# Side-chain swaps at a nanobody–transposase interface

An aspartate in a target loop, just ahead of a helix rich in hydrophobic side chains, marks the site examined here. The target is a Eubacteriales protein annotated as "Transposase and inactivated derivatives", possibly a single domain of it, and the binder is a 125-residue nanobody (VHH). All structures and binding effects are computed, and none has been measured.

Target sequence: MHDYNTILGVIELRLSKVSYDSVQKRYRIGRSGIALIMNRYKDSGLSLDDLRQMPASKVVDLIYPKENLRHKDIPLPDFEKIHEQMIQMGKHADLSFLWIDYKKEHPNGYQLAQFYKLYRDFMVDTYGTSKTSMPVERIPGEKMYIDWL

Starting nanobody: QVQLQESGGGLVQPGSSLRLSCAASGFTTDDYSMHWVRQAPGKGPEWVSIIIVSRGVINYATSVKGRFSISRDNPSKTLYLQMNSLRPEDSAVYYCARPSPGNFDGDLWGVFPKRGQGTQVTVSS

Residues are numbered sequentially along each chain, not by an antibody scheme. Each variant is made from and compared with the parent, the best design up to that point.

## CDR1 and the end of CDR3

Binder S33, in CDR1, hydrogen-bonds to target D94 and S96, with a further backbone bond to D94. With the swap S33Y, predicted affinity decreases. The variant cannot be placed reliably on the target, but a tyrosine probably holds its hydroxyl too far out to reproduce the serine's bonds.

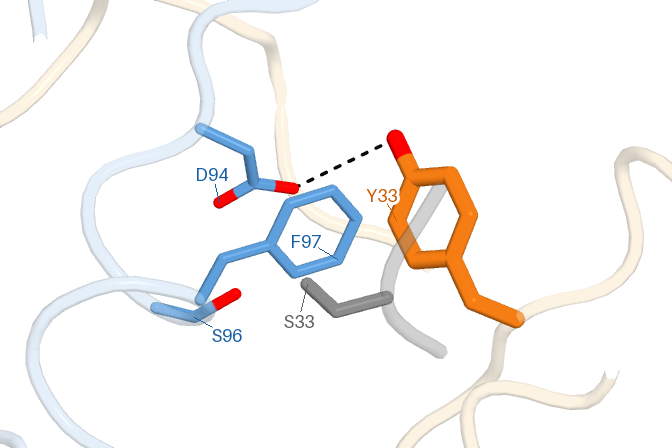
Binder S33Y is shown beside target D94, S96 and F97, with the old side chain gray, the new one orange and target residues blue. Each close-up shows one of several predicted models, with close polar atoms joined by dashes; the description keeps to bonds found in a majority of the models.

P113A replaces a proline late in CDR3 that has no consistent contact with the target. Predicted affinity increases, and this variant becomes the parent. The alanine has no consistent contact either, so the contacts do not explain the gain.

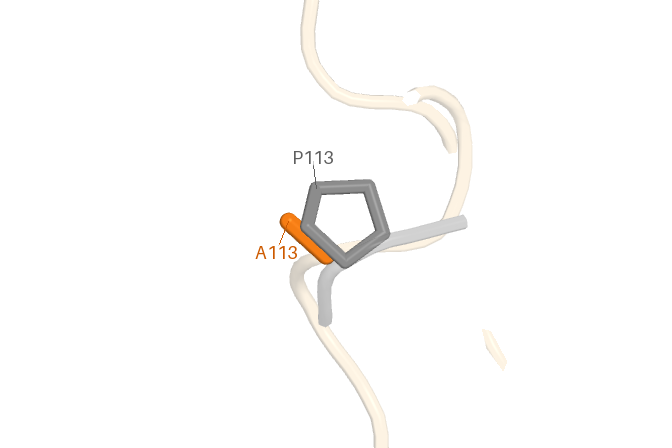
Binder P113A is shown with no target residue near enough to draw.

## The interface around target S96 and F97

In CDR2, R55 lies against target F97, hydrogen-bonds to its backbone and forms a salt bridge with target D101, although it also sits near the like charge of target K104. R55Y brings a large decrease in predicted affinity and leaves the binding geometry uncertain. The arginine's polar bonds likely outweigh any repulsion, and tyrosine cannot supply the salt bridge.

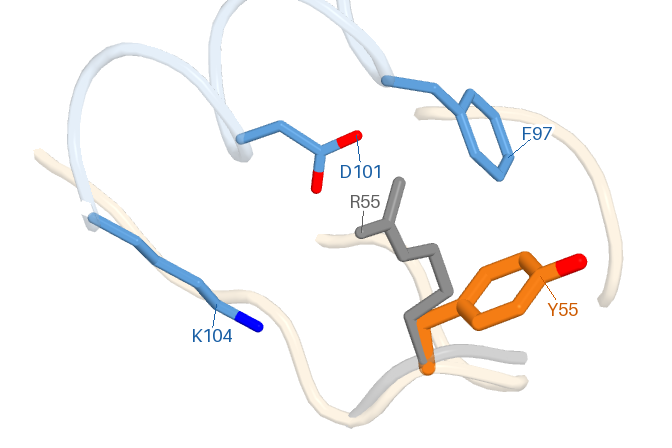
Binder R55Y is overlaid on the parent's pose near target F97, D101 and K104.

S33G removes the binder side chain that bonds to target D94 and S96. Predicted affinity decreases sharply, and no dependable model of the complex emerges. Because glycine cannot crowd the site, the result suggests that the serine hydroxyl itself matters, though added backbone flexibility may contribute.

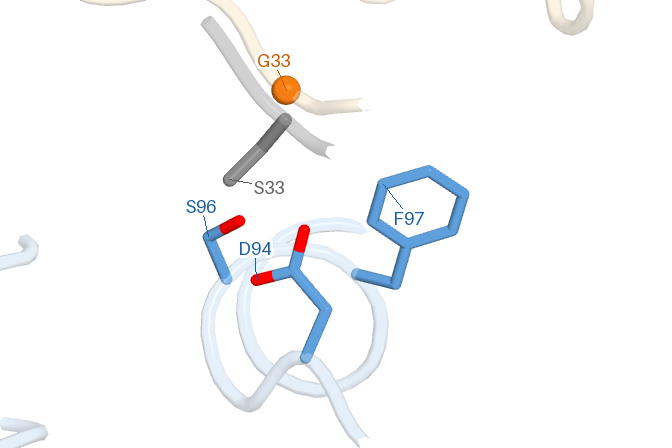
Binder S33G is shown with target D94, S96 and F97.

P99 of CDR3 only grazes target D94, S96 and Y116. The P99K variant shows a steep decrease in predicted affinity, and its contacts cannot be assigned with confidence. Lysine could in principle pair with the aspartate, but the proline may be needed to shape the loop in a confined space.

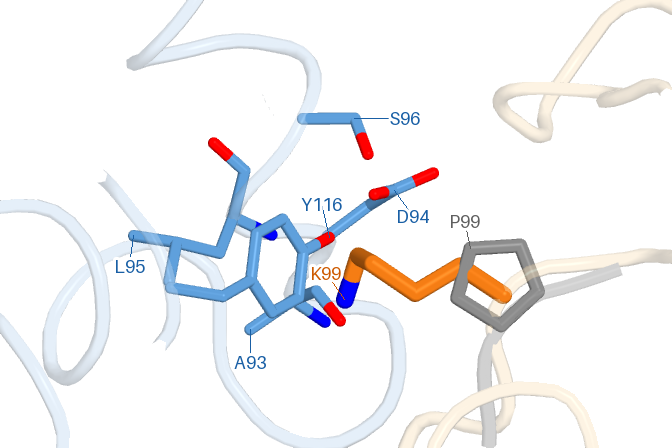
Binder P99K is superimposed on the parent's pose among target A93, D94, L95, S96 and Y116.

H35L changes a CDR1 histidine that hydrogen-bonds to target S96 and rests against target L112. Predicted affinity decreases greatly, so the parent still carries P113A alone. The variant's placement is unresolved. Leucine might keep the nonpolar contact, but it offers target S96 no hydrogen-bond partner.

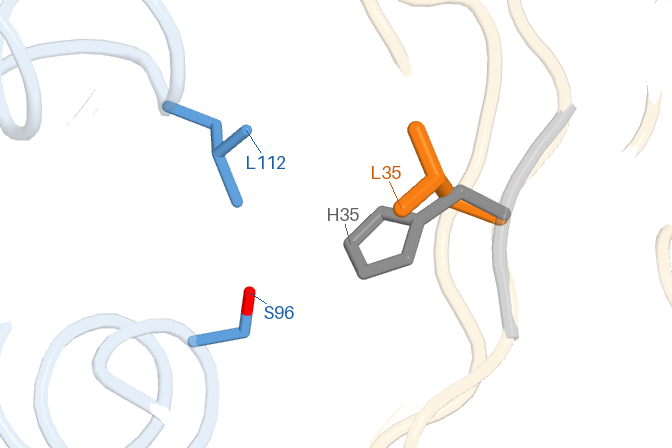
Binder H35L is overlaid on the parent's pose beside target S96 and L112.

## The CDR2 and CDR3 flanks

V57A shortens a CDR2 side chain that sits against target I100. The result is an increase in predicted affinity, and the swap is carried forward. Alanine still reaches I100, while elsewhere binder F104 loses contact with target M86. A smaller residue may let CDR2 settle more easily against the helix, although the contacts show no clear gain.

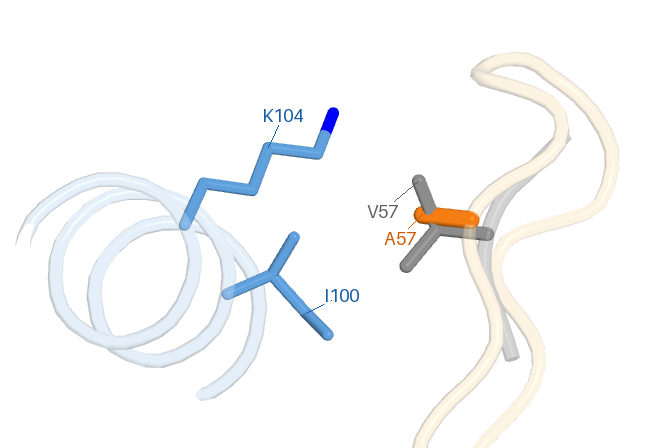
Binder V57A is shown with target I100 and K104.

G106, in CDR3, makes no lasting target contact in this parent. G106S leaves predicted affinity essentially unchanged and is not kept. The serine brushes target R120, and binder G102 gains a backbone hydrogen bond to target T132, apparently to little net effect.

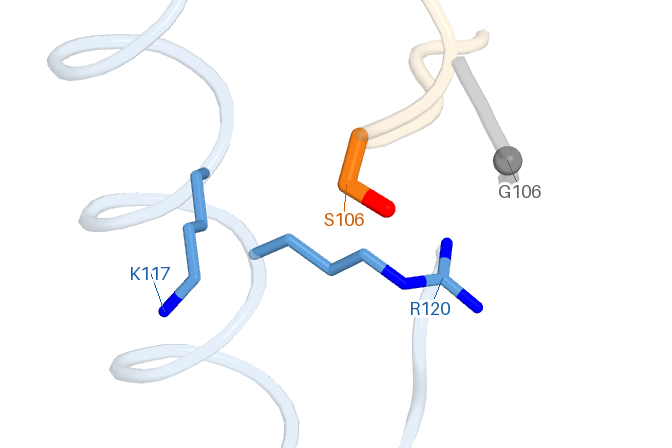
Binder G106S is shown near target K117 and R120, with the parent laid onto the variant's pose.

## Along the target loop and helix from H92 to K104

One variant combines D30Y and Y32W in CDR1 with A57W in CDR2. In the parent, D30 has no stable target contact, Y32 lightly touches target D94 and F97, and A57 meets target I100. Together the swaps produce a large decrease in predicted affinity.

Binder Y30 remains unengaged, W32 lies against target H92 and D94, and W57 spreads over target I100, K103 and K104. Binder I50 shifts from target I100 to W99, while binder W47 and F112 lose their packing against target W99 and L112, respectively. Binder S33 gains a bond to target S96, and binder P101 reaches target K91. Bulk at position 57 may displace its neighbors, but no single swap can be blamed.

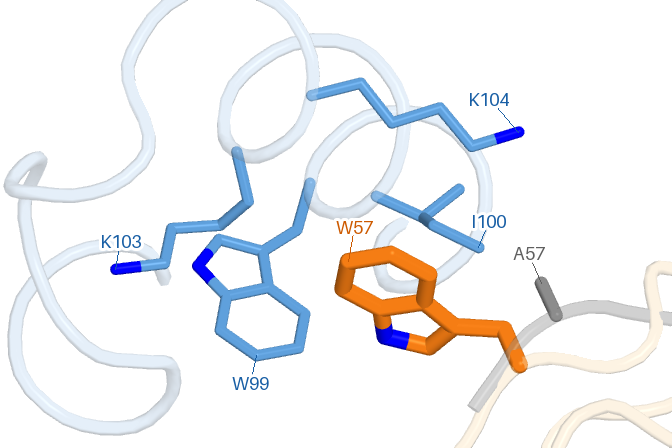
Binder A57W is shown against target W99, I100, K103 and K104.

In this parent, binder S33 bonds to target D94 and rests against target F97. With S33L, predicted affinity decreases steeply, and the model gives no trustworthy placement. Tyrosine, glycine and leucine all fall short here, which points to a need for a side chain that is both small and able to hydrogen-bond.

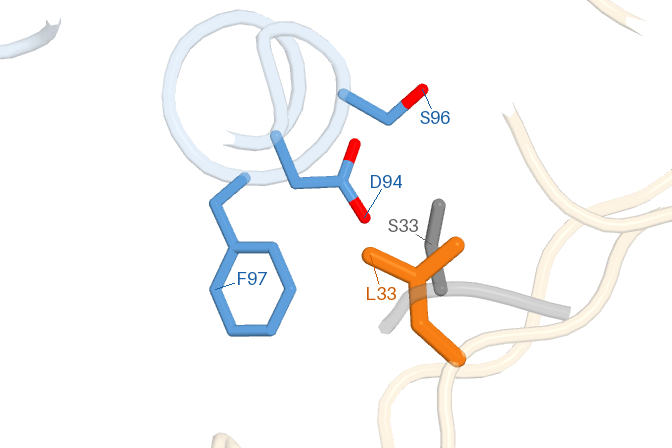
Binder S33L is superimposed on the parent's pose with target D94, S96 and F97.

I52D in CDR2 comes together with P99H and L108F in CDR3. The parent's I52 contacts target F97 and I100, its P99 skims target D94, S96 and Y116, and its L108 sits on target A113. Predicted affinity decreases strongly, with no reliable geometry to inspect. A carboxylate facing a hydrophobic patch is a plausible cost, as is the loss of the proline, but the effects cannot be separated.

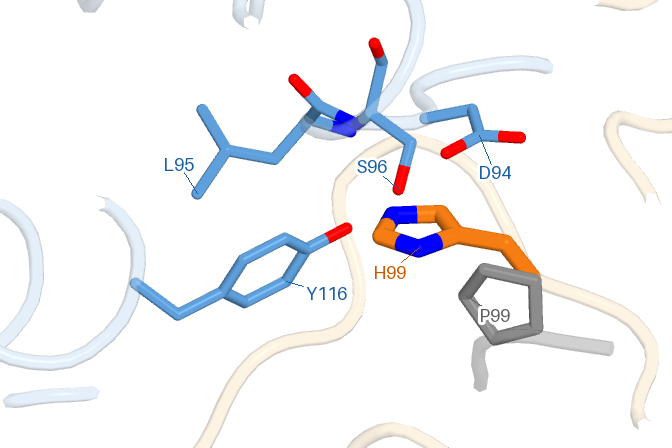
Binder P99H is overlaid on the parent's pose near target D94, L95, S96 and Y116.

A57K puts a long, charged side chain in place of the binder alanine that touches target I100. A large decrease in predicted affinity follows. The lysine keeps that contact but brings its charge close to target K104. Binder I50 also loses target I100, and binder F104 loses target R120. Repulsion and size probably both count, consistent with alanine outperforming valine.

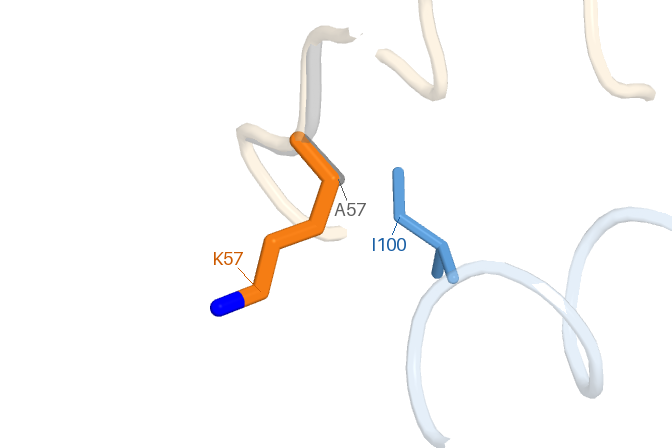
Binder A57K is shown beside target I100, with the parent laid onto the variant's pose.

## CDR3 and its CDR1 neighbors

Binder D105 makes only glancing contact with target R120, S130 and K131. Predicted affinity holds about level with D105H, and the parent is retained. The histidine just reaches target R120 and Y145, which suggests that neither side chain contributes much in this setting.

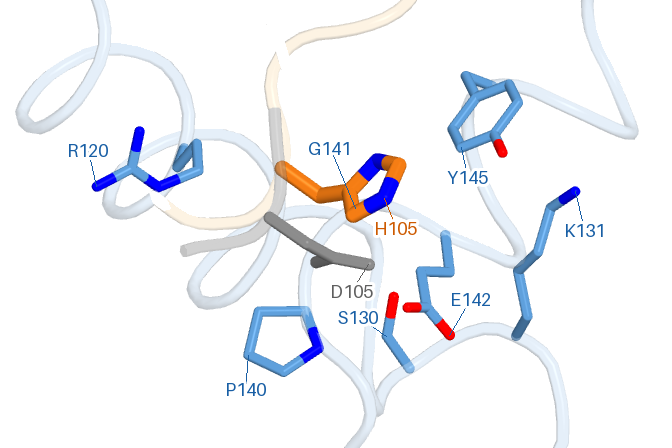
Binder D105H is shown with nearby target residues including R120, S130, K131 and Y145.

F112Y adds a hydroxyl to a CDR3 ring that packs against target L112. Predicted affinity decreases sharply. The tyrosine keeps only a faint contact with that leucine. Binder H35 loses its bond to target S96, binder L108 leaves target A113, and binder S33 gains a bond to target S96 but loses its backbone bond to target D94. The hydroxyl may fit poorly in nonpolar surroundings and shift the wider interface.

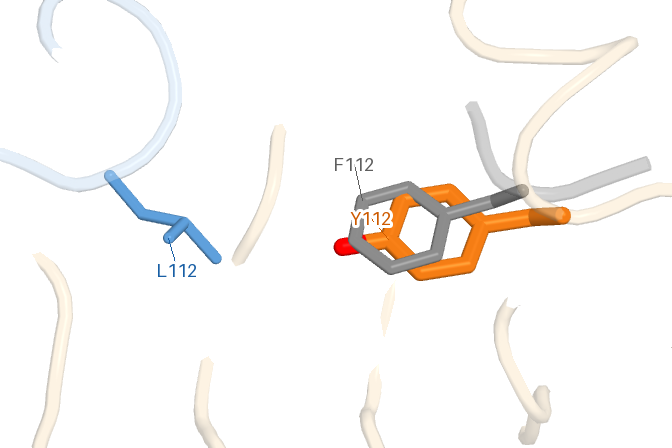
Binder F112Y is shown next to target L112.

Another variant joins Y32W in CDR1 with G102D and V111M in CDR3. In the parent, Y32 grazes target D94 and F97, G102 grazes target T132 and S133, and V111 rests on target Y116. Predicted affinity increases, and all three swaps pass into the parent.

Binder W32 now packs against target H92 and D94, D102 forms a backbone-to-backbone hydrogen bond with target T132, and M111 keeps the contact with target Y116. Binder S33 gains a bond to target S96, and binder P99 and P101 settle against target D94 and K91, respectively. Packing is lost between binder F104 and target R120, and between binder F112 and target L112. Broader coverage of the target loops may explain the gain, though no swap is tested alone. Y32W also occurs in the unfavorable variant with D30Y and A57W, so it does not guarantee an improvement.

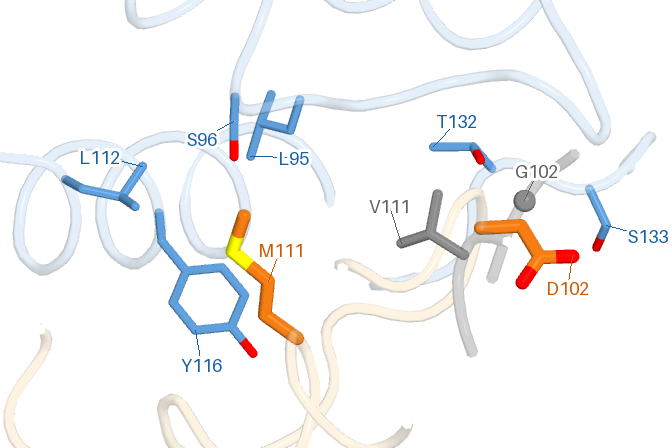
Binder G102D and V111M are shown with target residues including L112, Y116, T132 and S133.

H35Y, F104L and G106Y are introduced together. Binder H35 hydrogen-bonds to target S96. Binder F104 nestles among target M86, L95, Y116, Y119 and M123, with backbone bonds to target Y116 and S130, and the backbone of binder G106 bonds to target Y116 and R120. The combination greatly decreases predicted affinity and yields no credible binding pose. Leucine may underfill the hydrophobic pocket, and either tyrosine may disrupt close hydrogen bonds, but their shares are unknown.

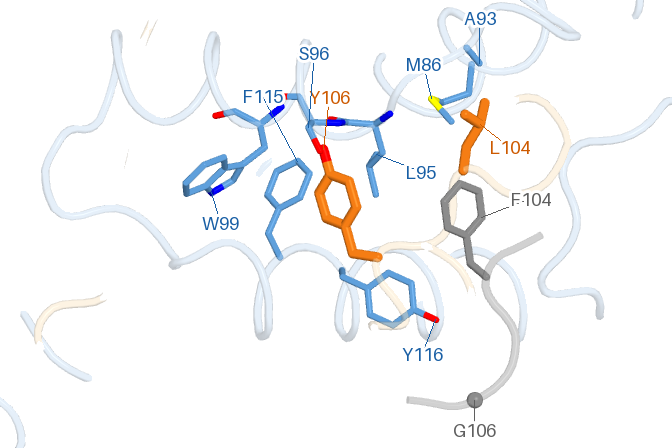
Binder F104L and G106Y are overlaid on the parent's pose among target residues including M86, L95, W99 and Y116.

## The whole interface

The best design carries Y32W, V57A, G102D, V111M and P113A. Its predicted affinity is far higher than that of the start, and its interface is modelled with moderate confidence.

Final nanobody: QVQLQESGGGLVQPGSSLRLSCAASGFTTDDWSMHWVRQAPGKGPEWVSIIIVSRGAINYATSVKGRFSISRDNPSKTLYLQMNSLRPEDSAVYYCARPSPDNFDGDLWGMFAKRGQGTQVTVSS

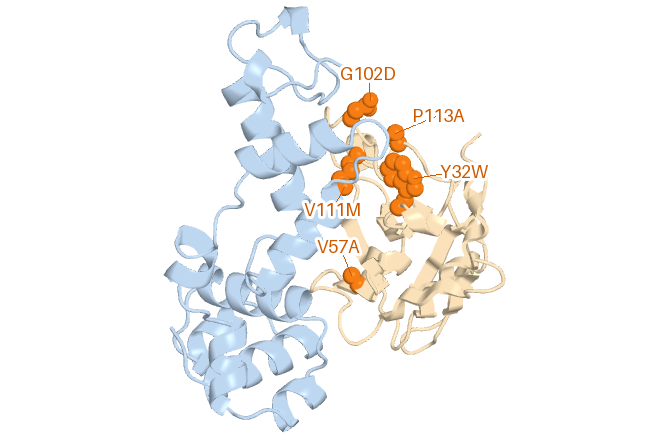
The final complex is shown with the target pale blue, the binder pale orange and side chains that differ from the start as orange spheres.

The predictions favor a binder with closely fitted polar residues and nonpolar packing around them. Target D94 and S96 are best served by serine at binder position 33 and histidine at 35. The target's F97, W99 and I100 surface is covered by hydrophobic binder residues W47, I50 and I52, with a small alanine at 57 and an arginine at 55 to reach target D101.

In CDR3, the favored arrangement has aromatic F104 in the pocket beside target Y116, L108 and M111 against that tyrosine, and backbone bonds to target Y116, R120, S130 and T132. The predictions also prefer proline at binder position 99, phenylalanine at 112 and alanine at 113. Binder W32, D102 and M111 are supported only as a set. Positions 105 and 106 tolerate histidine and serine, respectively, at least before that set is added.

The swaps to avoid, by these predictions, remove the polar partners of target D94, S96 or D101, put a long, positively charged residue at binder position 57 or 99, or add a hydroxyl to the ring at binder position 112.